# Reviewing a nanobody against a Bacillales DUF7210 protein

The starting design is a 121-residue nanobody (VHH) that sits against a mostly helical, acid-rich surface of a DUF7210 domain-containing protein from Bacillales. All structures and binding outcomes here are computed predictions, not measurements.

Target sequence: MLRAKHTIRHNNVEYKKGAILDGLKESEAERLVRLKSAEYVISPEEEMKKQRVAEDVKIIPPDEFEELRSALDELYNAEELKRVAKEVGVDLTGLTKKEPIIEAIIKQGKADLLLEDDSNE

Starting design: QVQLQESGGGLVQAGGSLRLSCAASRSVFYFNPVNWYRQPPGMQRELVATINSRGGTNYADSVKGRFTISRDRARNTVYLQMNSLKPEDTGVYYCNALFNGRYLRGGKEYWGQGTQVTVSS

A model of the two together, with the target as the first chain:
Amino acid sequence: MLRAKHTIRHNNVEYKKGAILDGLKESEAERLVRLKSAEYVISPEEEMKKQRVAEDVKIIPPDEFEELRSALDELYNAEELKRVAKEVGVDLTGLTKKEPIIEAIIKQGKADLLLEDDSNE
Amino acid sequence: QVQLQESGGGLVQAGGSLRLSCAASRSVFYFNPVNWYRQPPGMQRELVATINSRGGTNYADSVKGRFTISRDRARNTVYLQMNSLKPEDTGVYYCNALFNGRYLRGGKEYWGQGTQVTVSS
Repeated sequence: MLRAKHTIRHNNVEYKKGAILDGLKESEAERLVRLKSAEYVISPEEEMKKQRVAEDVKIIPPDEFEELRSALDELYNAEELKRVAKEVGVDLTGLTKKEPIIEAIIKQGKADLLLEDDSNE
Repeated sequence: QVQLQESGGGLVQAGGSLRLSCAASRSVFYFNPVNWYRQPPGMQRELVATINSRGGTNYADSVKGRFTISRDRARNTVYLQMNSLKPEDTGVYYCNALFNGRYLRGGKEYWGQGTQVTVSS
């Protein structure tokens, strides 16, 4: 039994994000999971309380924005943030203070780039 | 600012076990690698174990099969389980977090204060 992580069209049926797919062959289920289009539902009660948008995930932290903000604040100073934000294409128009710049980086979807470790993949 | 604090050291007889903990004041899952070092009496610090951000581990030859490094991201804590301890494992054990991000020039390195491990014959 799978839950769609985004809109899926399978066997002429459209499944919206969060919809349940069941009755699939094992090979079809594995393909959808491998493609990150669906995820296995282990327990109906546990799965009913959670919603997946991205990759395979366990319990989602309650404050992901704050976790990203805290990490950027620790690792970078304001001057570094301005430089690196420009390198990754964040619009800093009108922003001079560290906190608003961090928020802009997160809201413009670039925090993961600044927090990514380049060592062992 | 990240603060690292080791605990779990002490006096143990040869053949015994200890579990060291390294607690971080902020999230450590953005630091890679997270390391345990030890400093035997009168000697230089030496690397004991490493865990990278993806959970990959590496060990010094002298501790392979006896020590296990692990991480609990929810508790911001890294562990070193030490089994079959020998007198030569005696020393001060330090936790170290190192971040070498693609966009952070020079990296960021953090050290704990150390915890004493003494293994008696």

Numbering is sequential along each chain and follows no antibody scheme. In CDR1, binder R26 forms salt bridges with target D73 and E74 and a hydrogen bond to S70, while binder Y30 rests on target E67 and L68. In CDR3, F99 lies against target L75, L115 and E116, Y103 against target V84, V88 and L113, and L104 against target L75 and Y76. Binder K108 also meets target L75, and binder V2 and Y110 hydrogen-bond to target E74.

## Candidate 1

With F29→E/N32→K/F99→G/L104→G, the nanobody is predicted to bind worse than the starting design. The glycines remove the side chains that cover target L75 and Y76, a plausible cost. However, the candidate cannot be placed reliably on the target, and no single mutation can be blamed.

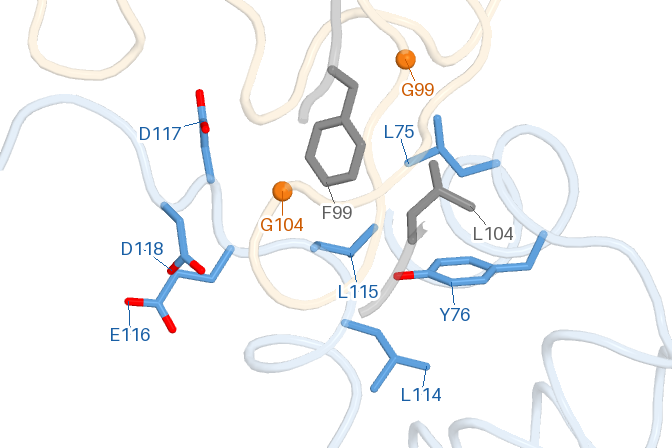
F99→G/L104→G laid onto the earlier pose near target L75, Y76 and L115, with old side chains gray, new ones orange and target residues blue. Only one of the repeated predictions is pictured each time, with dashes for its possible hydrogen bonds; the text counts only contacts that most of the models share.

## Candidate 2

Y30→L/N32→H/L104→W/Y110→R is expected to give a weaker binder than the start. It replaces the tyrosines that meet target E67, L68 and E74 and puts a bulkier ring where leucine meets target L75 and Y76. Either could disturb the fit, but the new pose is too uncertain to tell.

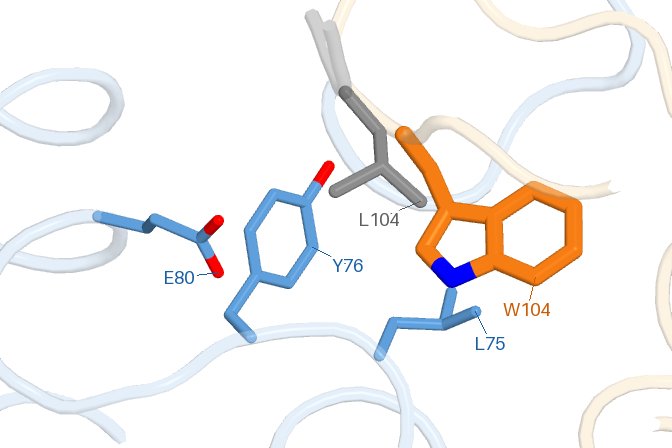
L104→W beside target L75, Y76 and E80.

## Candidate 3

The combination R26→K/Y30→F/S53→F/L104→V is predicted to bind worse. Apart from the ring introduced near target D117, these mutations conserve charge, aromaticity or hydrophobicity. Even so, no dependable pose emerges, leaving the cause open.

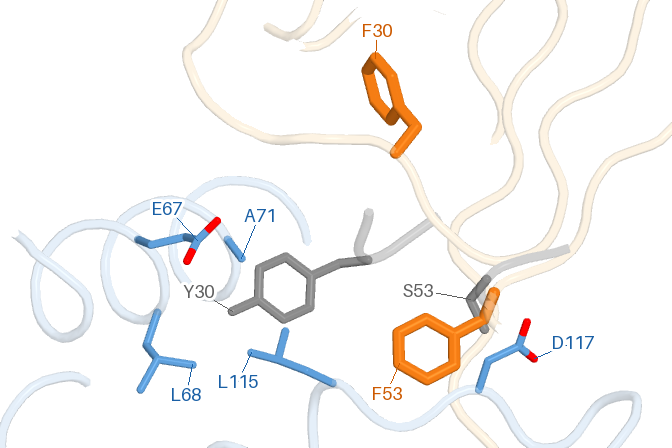
Y30→F/S53→F laid onto the earlier pose near target E67, L68 and D117.

## Candidate 4

Y30→E/S53→D/N100→R/Y103→T yields what is expected to be a weaker binder, so the starting design stays. New acids near target E67 and D117 may be repelled, and threonine offers less surface to target V84, V88 and L113 than tyrosine. Both inferences rest on the old contacts, since the new placement is unresolved.

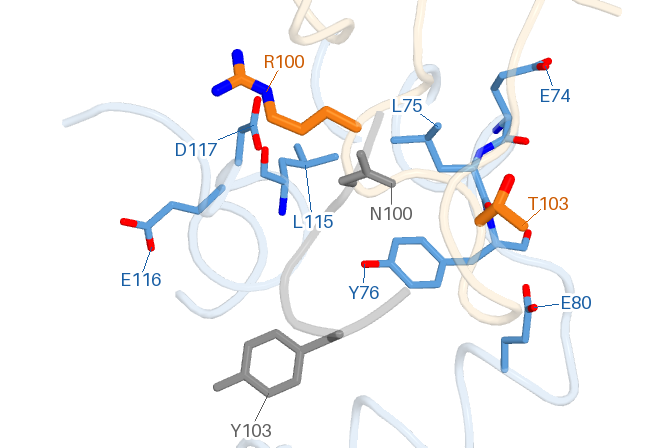
Y103→T/N100→R laid onto the earlier pose, with target Y76, E80, E116 and D117.

## Candidate 5

F29→R alone is predicted to bind better and becomes the best design so far. The phenylalanine has no stable target contact, and the arginine only grazes target E67 and L68, although its positive charge may suit this acidic surface.

The pose also shifts. Binder S25 gains a hydrogen bond to target E74, and binder Y30 and F99 settle against target L75 and Y76, respectively. Binder F99 leaves target E116, binder K108 leaves target L75, and binder Y110 loses its hydrogen bond to target E74. The benefit may come from this reseating.

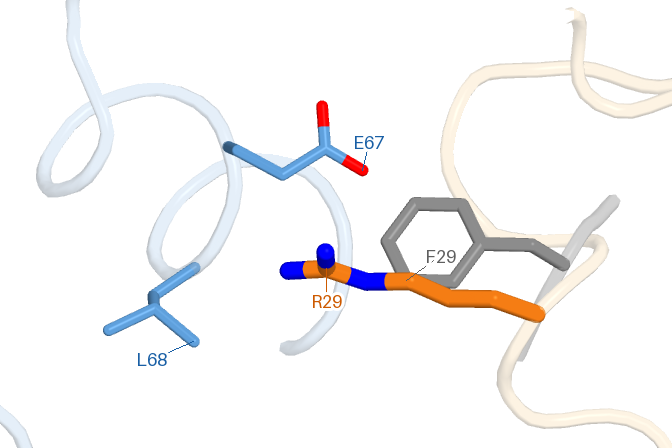
F29→R near target E67 and L68.

## Candidate 6

Adding R26→I is expected to make a far stronger binder, and the mutation is carried forward. In the shifted pose, the arginine has already lost its salt bridges and merely brushes target E66, E67, S70 and E74. Isoleucine instead packs against target A71, E74 and L75, probably because a compact hydrophobic side chain fits the nonpolar part of this helix.

Nearby, binder Y30 gains a hydrogen bond to target E67. Binder Y110 moves onto target L75 as binder Y30 and F31 leave it.

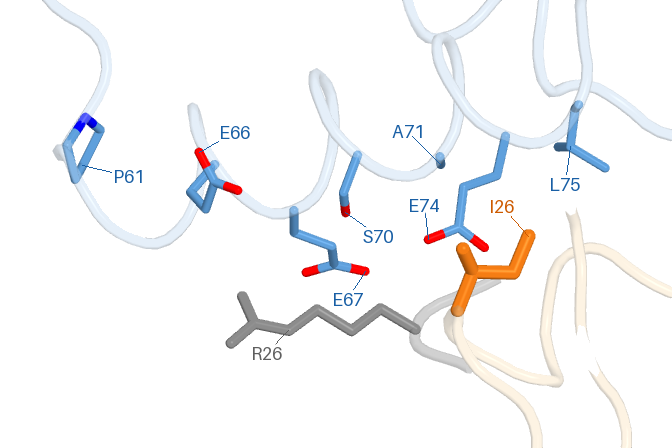
R26→I with target S70, A71, E74 and L75.

## Candidate 7

Y30→L/S53→T/R54→D/N100→D is predicted to bind far worse than the best design so far. Leucine cannot make the tyrosine's hydrogen bond to target E67, and the aspartates replace residues beside target D118 and E121, in the acidic tail. Repulsion is plausible, though there is no reliable pose to support it.

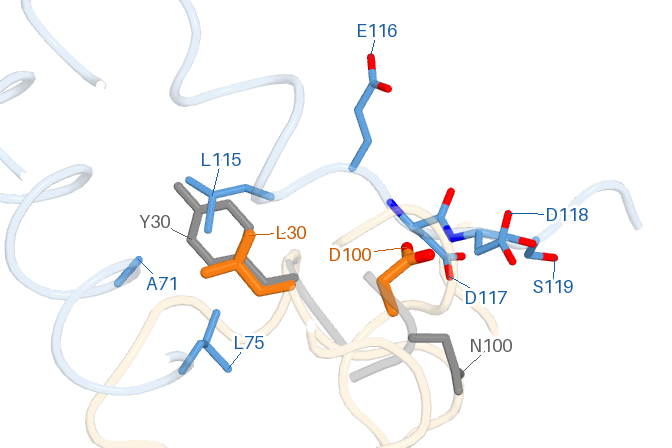
Y30→L/N100→D laid onto the earlier pose near target A71, L115 and D118.

## Candidate 8

N100→R leaves predicted binding about the same and is not kept. Either residue makes a backbone-to-backbone hydrogen bond with target D118. That bond needs no particular side chain, which may explain the tolerance, and the added charge finds no salt bridge.

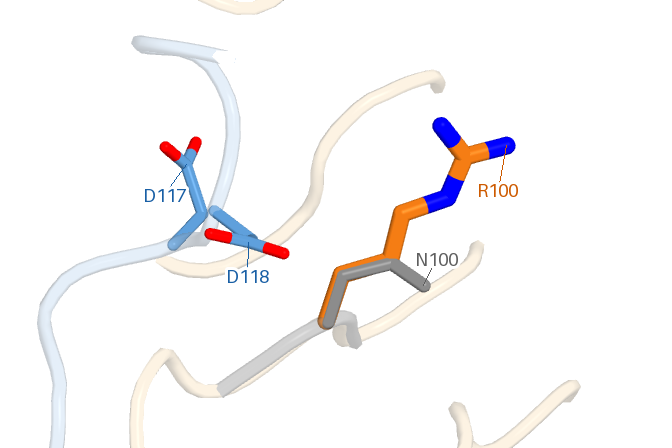
N100→R beside target D117 and D118.

## Candidate 9

With N32→H/G101→K/Y103→L/R105→P, the design is predicted to bind better, and all four mutations are kept. Where glycine scarcely reaches target E116, binder K101 hydrogen-bonds to the backbone of target L113 and E116, lies along L114 and D118, and forms a salt bridge with D118. A long carbon chain ending in a positive charge seems well matched to this stretch of leucines and acids.

Binder L103 keeps contact with target V84, trades V88 and L113 for E87, and hydrogen-bonds through its backbone to target R83, which binder P105 just touches. Binder H32 stays against target D117 without the asparagine's hydrogen bonds, while binder S53 gains one to D117. Binder Y30 loses its bond to target E67. K101 shows the most striking change, but its contribution is not isolated.

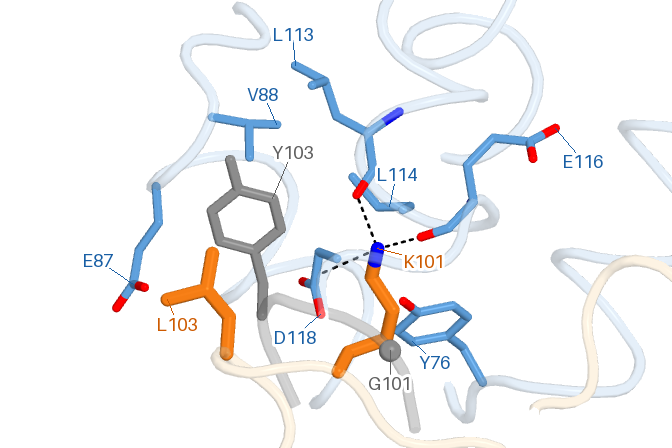
Y103→L/G101→K with target E87, V88, L113, L114, E116 and D118.

## Candidate 10

G106→E is expected to bind about as well as the best design so far and is set aside. Neither residue holds a target contact, so an acid seems tolerable here. Binder Y30 picks up packing against target E116 without evident benefit.

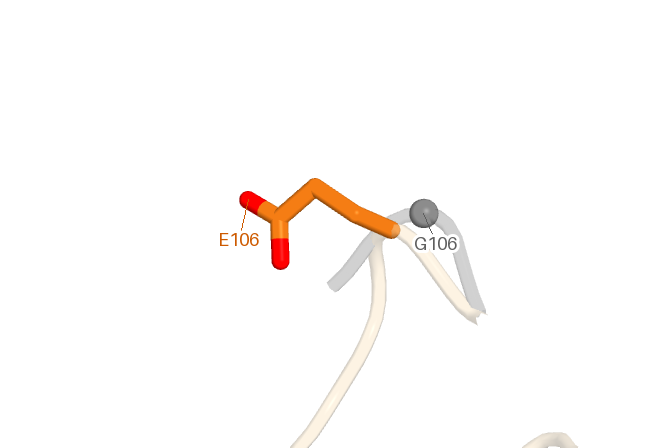
G106→E, with no target residue close enough to draw.

## Candidate 11

After S27→L, predicted binding is essentially unchanged. Leucine rests against target E67, which serine only skims, and binder Y30 regains its hydrogen bond and packing there. These added contacts are not enough to displace the best design so far.

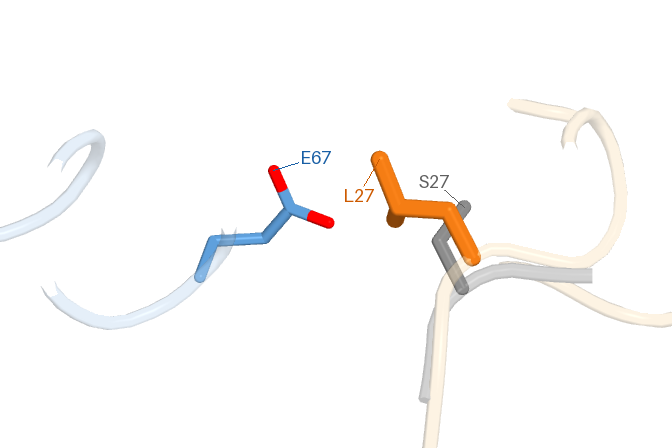
S27→L beside target E67.

## Candidate 12

V28→I is expected to be neither stronger nor weaker as a binder, so candidate 9 stands. Neither side chain steadily engages the target, and renewed packing of binder F31 against target L75 makes no clear difference.

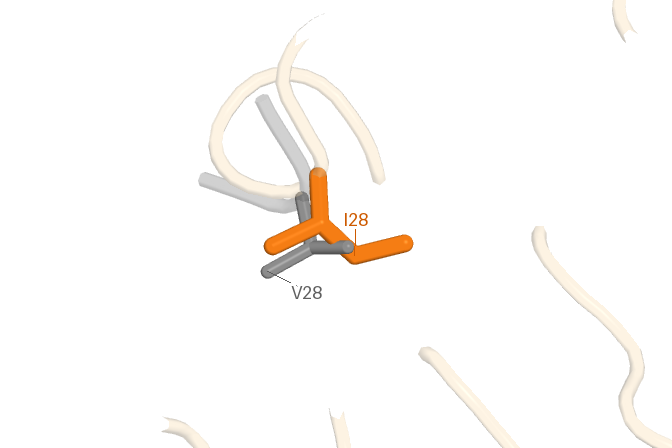
V28→I, with the old binder laid onto the new pose and no target residue close enough to draw.

## Candidate 13

Together, S27→L/V28→I/P33→S/G107→A are predicted to bind better, giving a new best design so far. Of the mutated residues, only L27 has a steady partner, target E67. Binder Y30 gains a hydrogen bond to target E67 and packing on E67 and E116. Binder H32 loses its packing on target D117, and binder R102 loses a bond to the backbone of target D118.

Because S27→L and V28→I are each neutral alone, the gain presumably involves P33→S, G107→A or the combination. Altered loop shape is possible, but the contacts do not settle it.

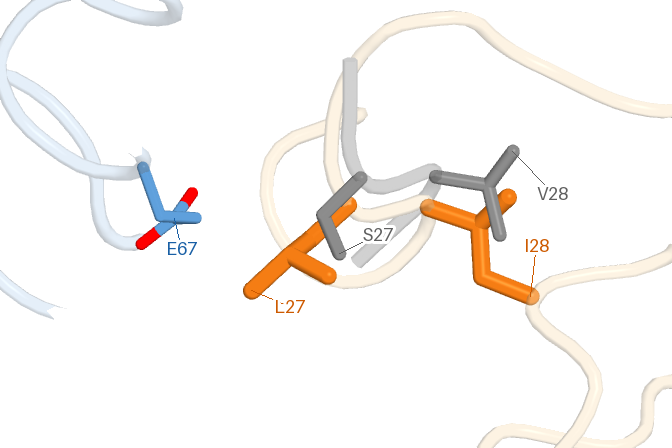
S27→L/V28→I with target E67.

## Candidate 14

E109→D is expected to make a far weaker binder and is dropped. Neither acid has a lasting target contact, yet the pose shifts. Binder I26 loses its packing on target E74, and binder S53 loses its hydrogen bond to target S119. Binder K101 gives up its bond to the backbone of target L113 and meets target Y76 and E80. The longer glutamate may help hold CDR3 in shape.

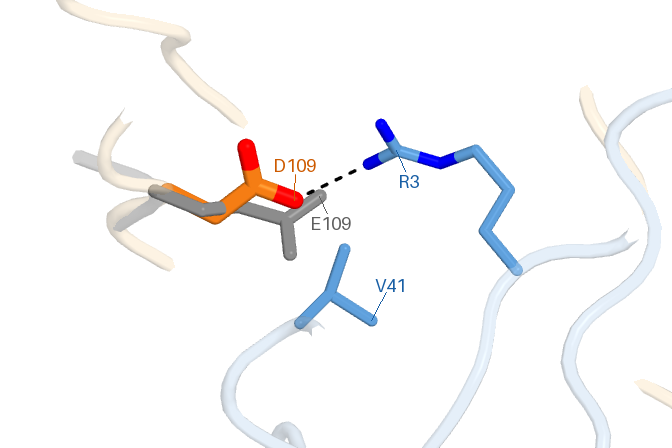
E109→D, with the old binder laid onto the new pose and target R3 and V41 drawn.

## Candidate 15

With H32→K, the nanobody is predicted to bind far worse, so histidine stays. Histidine hydrogen-bonds to target D117, whereas lysine lies against that residue and bonds to its backbone. Binder S53 loses its hydrogen bond to target S119, and binder R102 its salt bridge with target D118. The longer side chain appears to upset this polar network despite its complementary charge.

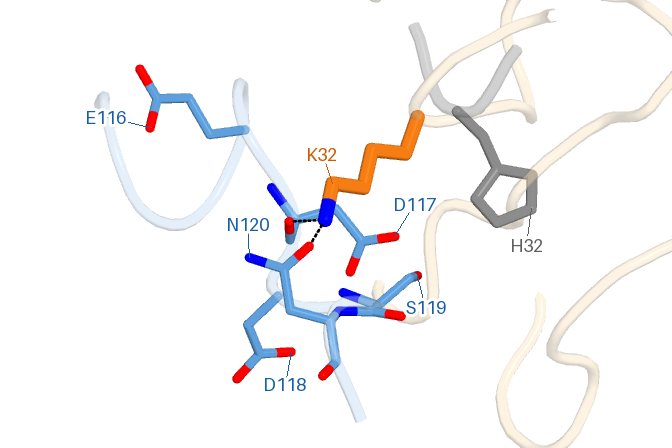
H32→K beside target D117, D118 and S119.

## Candidate 16

Y30→Q/F31→Y/R54→A/P105→V is expected to be a much weaker binder and is not adopted. It removes the ring that spans target E67, A71, L115 and E116, along with the arginine resting on target S119. Those losses may matter, but the pose is uncertain and the mutations' effects cannot be separated.

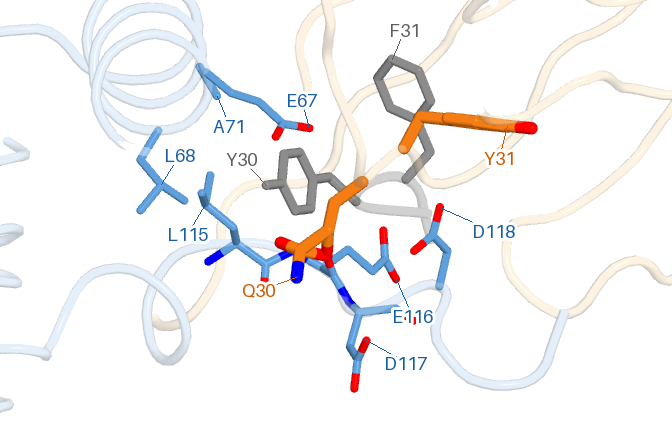
Y30→Q/F31→Y with target E67, A71, L115, E116 and D117.

## The final design and what the target favors

Candidate 13 is the best overall. It has a confidently modelled interface and is predicted to bind far better than the start, carrying R26→I/S27→L/V28→I/F29→R/N32→H/P33→S/G101→K/Y103→L/R105→P/G107→A.

Final design: QVQLQESGGGLVQAGGSLRLSCAASILIRYFHSVNWYRQPPGMQRELVATINSRGGTNYADSVKGRFTISRDRARNTVYLQMNSLKPEDTGVYYCNALFNKRLLPGAKEYWGQGTQVTVSS

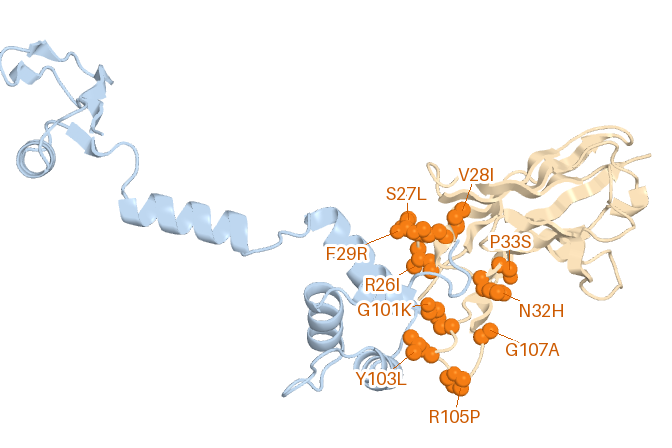
The final complex, with the target pale blue, the binder pale orange and side chains that differ from the start as orange spheres.

The predictions favor hydrophobic coverage of the target's helices. The clearest case is isoleucine at binder position 26, against target A71, E74 and L75. Binder aromatics Y30, F99 and Y110 cover target A71, L115, L75 and Y76, and binder L103 and L104 extend the coverage to target V84, V88 and E80, though none of these is tested alone.

Around the acidic tail, the predictions favor well-placed basic and polar side chains. Binder R29 pairs with target E116, binder K101 and R102 pair with target D118, and binder H32 and S53 hydrogen-bond to target D117. Positive charge alone is insufficient, since arginine adds nothing at binder position 100.

The predictions argue against lysine at binder position 32 and against shortening binder E109 to aspartate, even though it lies off the interface. More tentatively, because the evidence comes from combined mutations, they also disfavor replacing binder Y30, stripping the side chains from binder F99 and L104, and adding acids that face the target's tail.